Engineer: The target is a predicted nucleic acid-binding protein with a PIN domain, from Cruoricaptor ignavus.

Target sequence: MNLVVDANIIFSALLNPSSDIGTMLLSFDAEYRLFAPEFIRTELSRYSEKIRKYSKLDDDELQLICREVFSTVNLISEDLISLESWKRAHHLLKEIDEDDTPFLALALELNTKIWTGDKRLLTELQDHTVSSRELLSGKF

Starting binder: MRFRIRLRFRVRFLRLLAKLRGKRSEKQVRKLLVRLAMRLFRMAVKDEDGNVEFRFRIRKEGDFYHVDIKHVKR

In silico complex, binder last:
Amino acid sequence: MNLVVDANIIFSALLNPSSDIGTMLLSFDAEYRLFAPEFIRTELSRYSEKIRKYSKLDDDELQLICREVFSTVNLISEDLISLESWKRAHHLLKEIDEDDTPFLALALELNTKIWTGDKRLLTELQDHTVSSRELLSGKF
Amino acid sequence: MRFRIRLRFRVRFLRLLAKLRGKRSEKQVRKLLVRLAMRLFRMAVKDEDGNVEFRFRIRKEGDFYHVDIKHVKR
Repeated sequence: MNLVVDANIIFSALLNPSSDIGTMLLSFDAEYRLFAPEFIRTELSRYSEKIRKYSKLDDDELQLICREVFSTVNLISEDLISLESWKRAHHLLKEIDEDDTPFLALALELNTKIWTGDKRLLTELQDHTVSSRELLSGKF
Repeated sequence: MRFRIRLRFRVRFLRLLAKLRGKRSEKQVRKLLVRLAMRLFRMAVKDEDGNVEFRFRIRKEGDFYHVDIKHVKR
């Protein structure tokens, strides 16, 4: 099963890998494949000071957790996403949150859903999103 | 309602989390595994009426602990 992982899911796992989100991200069974847009690497550099400031992990531990997270989540170049998927994502998101466009475009390209905790996305884009509880209970 | 949760925890990941708590023994790692798995299970069944009946199995194979939790309603 393919899933696109929201940026906040990834950053929550890096901040606190023992959290519900971090535990869940790193405990998926082998049938799951997790994906995210490659631009998340740029976002990671902007968050790196915040992660180090608020994490209880030292630099070596953060490096190990980061390696575990990005060995689990497959990063996909945005260049591999079709113009059609970009256009559909833009249309669906223009009245909601355009910052999520790469994530929805990737999900449309892969014919799958976005795993997110964002309640507005879960409400407005039910066909394209899945909550943590829905994943755990199989109700999606 | 009936459902099944299957989790796969890398042993190295659990040992890292246990080490952050000052724990290193196999027994302590398995106790942490149970706590983490049960927490995810309770999140999955948070809106259920009353007590939730379940069955719980742990199996260690290679680099992974496998956890199988079945929610049974009767």

Analyst: All structures and binding effects here are computed, not measured.

Engineer: The first design is R8K+D47Y. Binder strand residue R8 makes a backbone hydrogen bond with target S27 and rests against D29 and A30, while binder loop residue D47 forms a salt bridge with target R133. Would this be a step backward?

Analyst: Yes, predicted binding worsens. K8 keeps only the backbone bond, and Y47 finds no lasting partner. Either loss could be responsible.

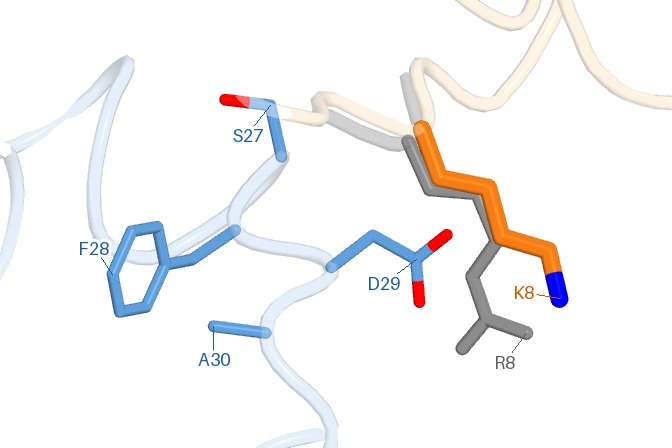
R8K beside target S27, F28, D29 and A30, with the old side chain gray, the new one orange and target residues blue. Only one of the repeated predictions is pictured each time, with dashes for its possible hydrogen bonds; some don't hold up in repeat predictions, and the text doesn't count them.

Engineer: Does L40A+D47Q compromise recognition? L40, in the binder's second helix, sits against target D20, T23, M24 and L136, and D47 pairs with target R133.

Analyst: Yes, severely in the prediction, with no reliable binding pose. Alanine probably leaves a cavity, and glutamine lacks the charge for a salt bridge.

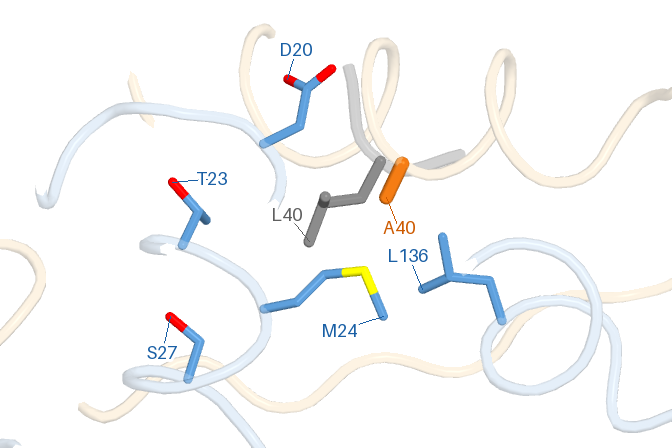
L40A with target D20, T23, M24, S27 and L136.

Engineer: Binder M1 touches target K139. R39, in the second helix, hydrogen-bonds to target T23 and the S18 and S19 backbone, and forms a salt bridge with D20. Does M1D+R39Y compromise binding relative to the parent?

Analyst: Yes, modelled binding is far weaker, and placement becomes uncertain. Tyrosine cannot reproduce arginine's charge and multiple hydrogen bonds, though M1D may contribute.

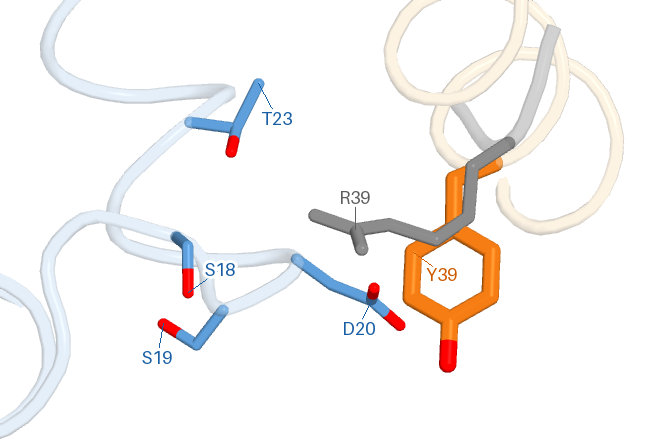
R39Y with target S18, S19, D20 and T23.

Engineer: Does L17V+A44G bind more tightly? L17, in the first helix, meets target P17 and S18, and A44, in the second, meets target L136.

Analyst: No, predicted binding is weaker. V17 reaches only S18, and G44 merely grazes L136 and S137. Both smaller residues probably leave looser packing.

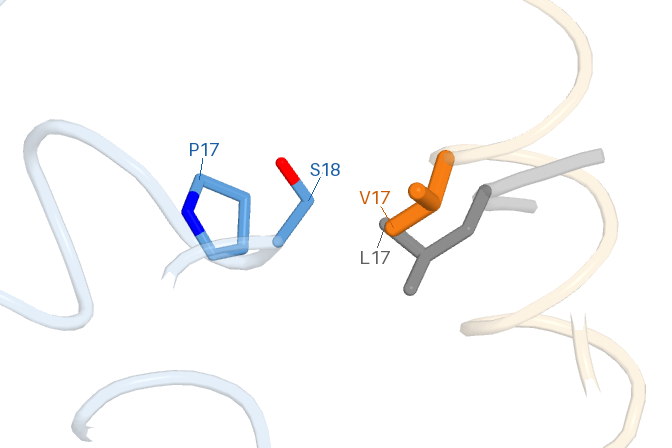
L17V with target P17 and S18.

Engineer: Would L40A+E48D be a step backward? Binder L40 lies between target T23, M24 and L136, while loop residue E48 only brushes target K139.

Analyst: Yes, a large predicted one, without a dependable pose. Both designs containing L40A fare this way, which suggests the leucine matters, although neither isolates it.

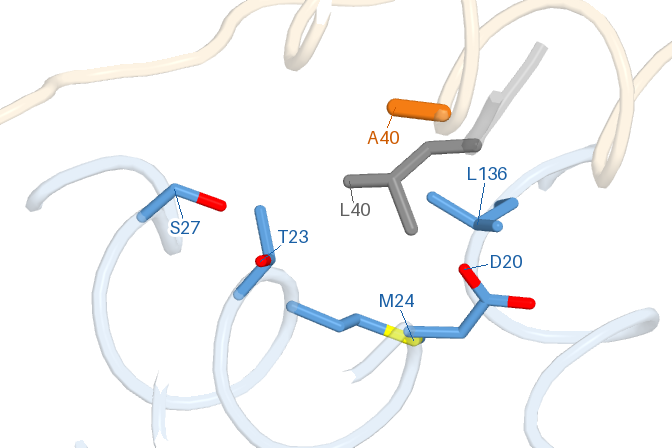
L40A among target D20, T23, M24, S27 and L136.

Engineer: Binder F3, in a loop, contacts target S137, and I5, on the first strand, contacts target L136. Does F3V+I5L compromise recognition?

Analyst: No, predicted recognition improves, and this becomes the parent. Both positions keep their partners, while binder K46 gains contact with target R133 and binder L36 leaves target T23. The fit may be subtly better, but the contacts give no clear explanation.

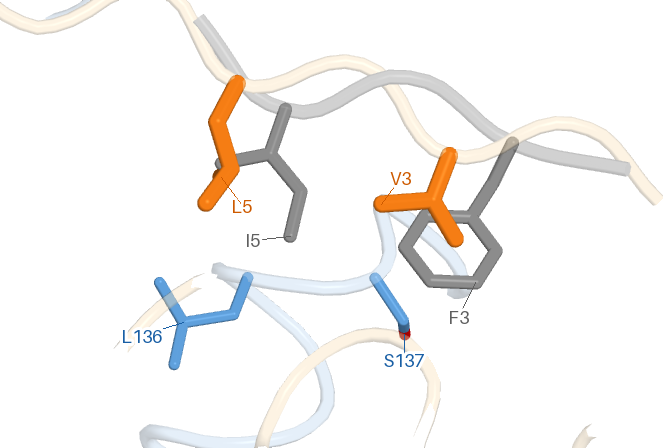
F3V+I5L with target L136 and S137.

Engineer: K19, in the first helix, skims target E61. Does K19R compromise binding relative to the new parent?

Analyst: No, it is predicted to match it, so the parent stays. R19 just brushes target L64, suggesting a peripheral position where either positive residue serves.

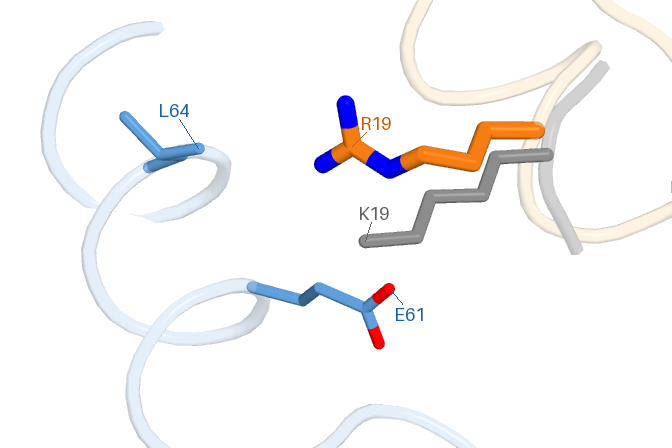
K19R with target E61 and L64.

Engineer: Does L40H, replacing the leucine against target D20, T23, M24 and L136, bind more tightly?

Analyst: No, computed binding is far weaker, and no convincing pose emerges. This single change shows the position's importance. A flat, polar ring presumably suits this largely nonpolar pocket poorly.

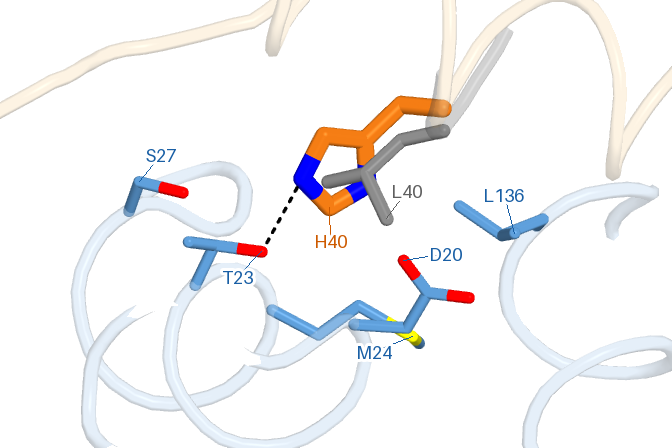
L40H with target D20, T23, M24, S27 and L136.

Engineer: Would A44Y+D47W be a step backward? Binder A44 lies against target L136, and D47 pairs with target R133.

Analyst: Yes, predicted binding worsens greatly. Y44 touches L136 and S137 and makes a backbone hydrogen bond with R133, but W47 loses the salt bridge. Binder L7 and R8 also lose their contacts with target S27, and binder F13 leaves target I65. The added bulk may shift the whole binder.

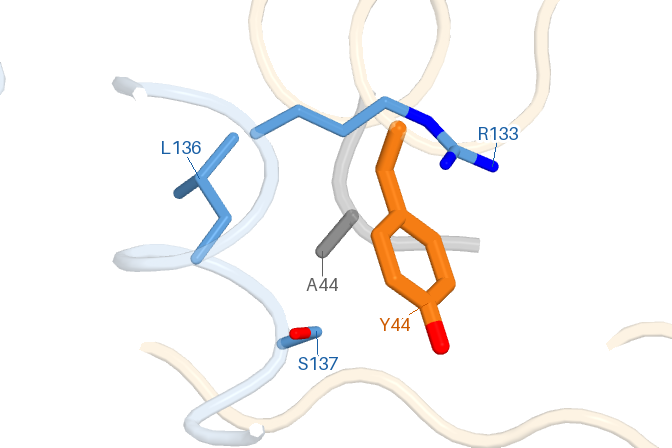
A44Y with target R133, L136 and S137.

Engineer: Binder R8 bonds to the target S27 backbone and touches A30. L16, in the first helix, covers target E61, L64 and I65. Does R8E+L16R compromise recognition?

Analyst: Yes, predicted recognition suffers badly, leaving no trustworthy pose. E8 could repel target D29, and R16 would put a charge against nonpolar L64 and I65.

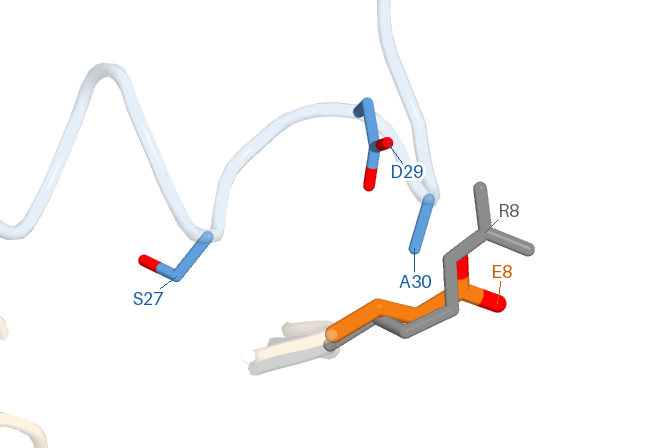
R8E laid onto the parent's pose, with target S27, D29 and A30.

Engineer: In the first helix, F13 nestles against target P17, L26 and I65, and L20 touches target L57. Does F13Y+L20R compromise binding?

Analyst: No, it is a predicted improvement and becomes the parent. Y13 keeps the ring's packing and adds a hydrogen bond to the P17 backbone. R20 still lies along L57 and forms a salt bridge with target E61. Each adds a polar bond without sacrificing packing, so either or both may help.

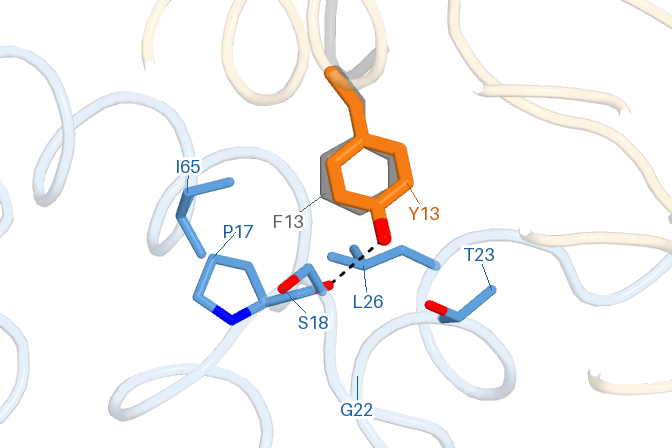
F13Y with target P17, S18, G22, T23, L26 and I65.

Engineer: M43, in the second helix, contacts target D20 and L136. Does M43I bind more tightly?

Analyst: Yes, it is expected to, and it is carried forward. I43 has the same partners, so the contacts don't explain the gain. Perhaps the less flexible side chain pays less to settle into place.

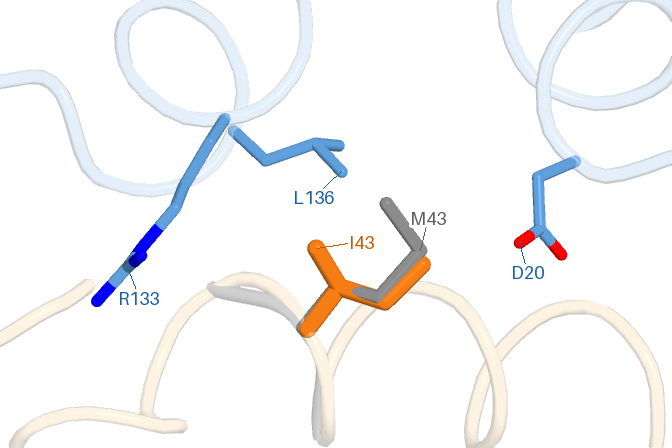
M43I with target D20, R133 and L136.

Engineer: Would R12P+K19R be a step backward? R12, in the first helix, pairs with target E68 but sits near positively charged target R67. Binder K19 has no persistent contact.

Analyst: No, the prediction is more like standing still, and the parent remains. P12 grazes target L64 and E68, and R19 has no stable partner. Losing an attraction and a repulsion together may cancel out.

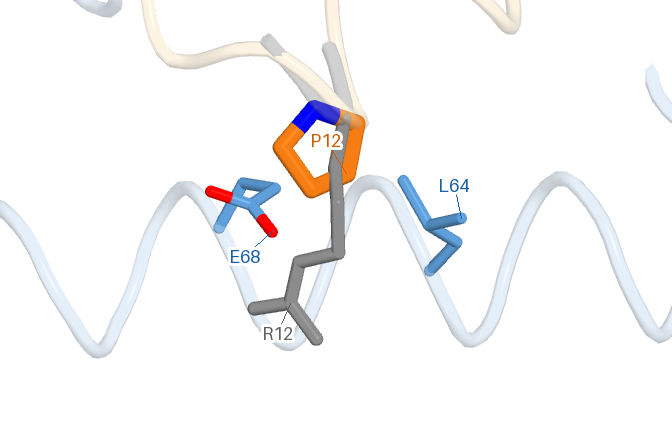
R12P with target L64 and E68.

Engineer: Does R39Y+A44Q compromise recognition? Binder R39 bonds with target S18, S19, D20 and T23, and A44 rests on target L136.

Analyst: Yes, drastically in the prediction, with no settled pose. Tyrosine probably dismantles the polar network, and glutamine may crowd L136.

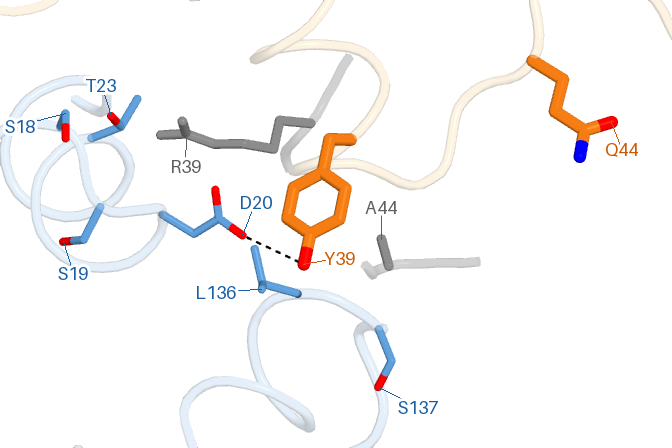
R39Y+A44Q with target S18, S19, D20, T23, L136 and S137.

Engineer: Does R8L+R39T compromise binding? Binder R8 meets target S27 and A30, and R39 has that same network around target D20.

Analyst: Yes, modelled binding drops sharply. L8 preserves both contacts, whereas the short T39 scarcely reaches D20. That points toward position 39, though it is never changed alone.

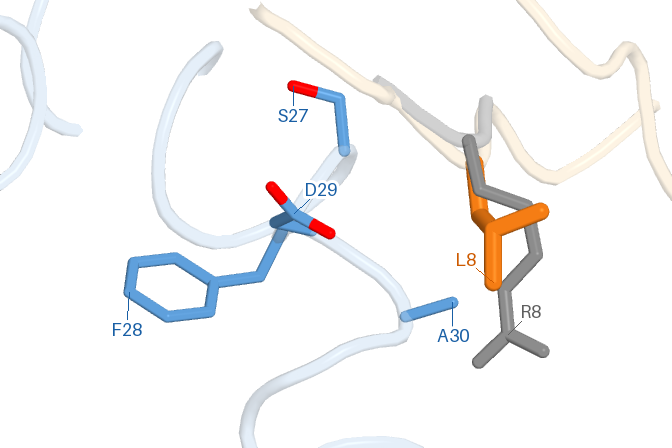
R8L with target S27, F28, D29 and A30.

Engineer: R21, in the first helix, brushes target S18, and R55, on the second strand, has no regular contact. Does R21Q+R55E bind more tightly?

Analyst: No, predicted binding is essentially unchanged, so the parent stands. Neither new residue engages the target, which probably explains why the charge changes are tolerated.

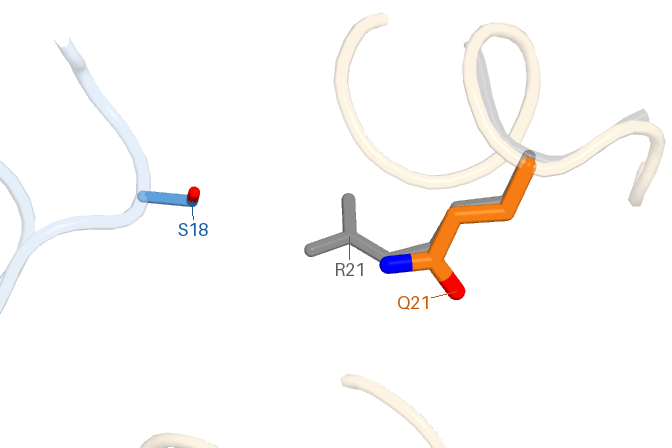
R21Q with target S18.

Engineer: Binder L5 and A44 both lean on target L136. Would L5Y+A44D be a step backward?

Analyst: Yes, predicted binding worsens greatly. Neither new residue holds on to the target, and the interface rearranges: binder F41 now meets L136, while binder L7 leaves target S27 and binder Y13 leaves target I65. A bulky ring and a charge probably fit poorly around that leucine.

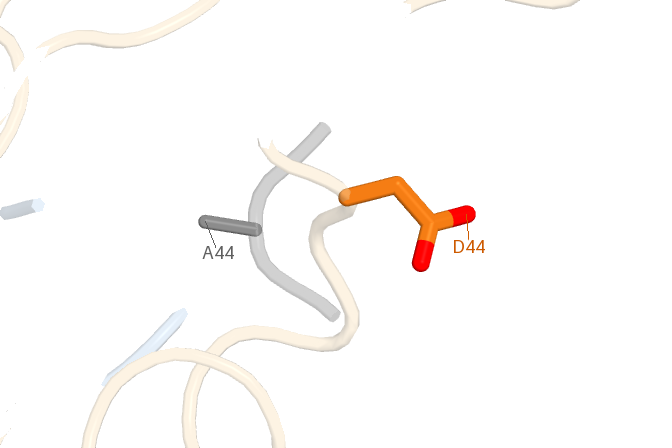
A44D with the parent laid onto the new pose, where no target residue is close enough to be drawn.

Engineer: Which design is best overall?

Analyst: The one carrying F3V+I5L+F13Y+L20R+M43I. It has a confidently modelled interface and is predicted to bind far better than the start.

Final binder: MRVRLRLRFRVRYLRLLAKRRGKRSEKQVRKLLVRLAMRLFRIAVKDEDGNVEFRFRIRKEGDFYHVDIKHVKR

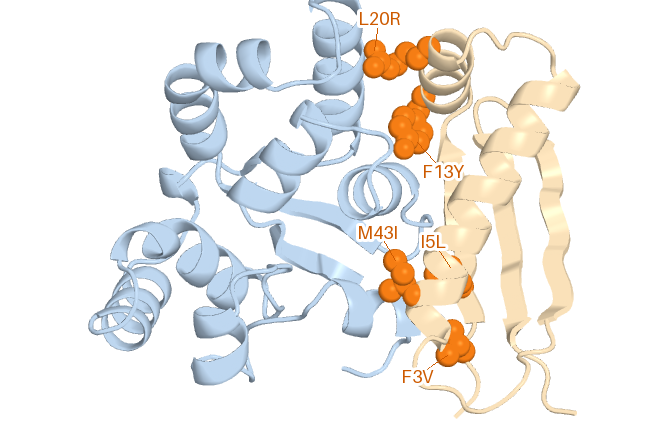
The whole final complex, with the target pale blue, the binder pale orange and side chains that differ from the start as orange spheres.

Engineer: What does this target want from a binder?

Analyst: The predictions favor nonpolar side chains around target L136: leucine at binder position 40, isoleucine at 43 and, judging from paired changes, leucine at 5 and a small alanine at 44. They also favor arginine at 39 for target D20 and its neighbors, aspartate at 47 for target R133, and a strand backbone bond from position 8 to target S27.

Along the binder's first helix, they favor tyrosine at 13 together with arginine at 20, reaching the target's P17 backbone and E61, with leucines retained at 16 and 17. Binder positions 12, 19, 21 and 55 appear tolerant of the changes tried. The predictions argue against histidine or alanine at 40, replacing R39, and bulk or charge at 44, though only L40H among these is tested alone.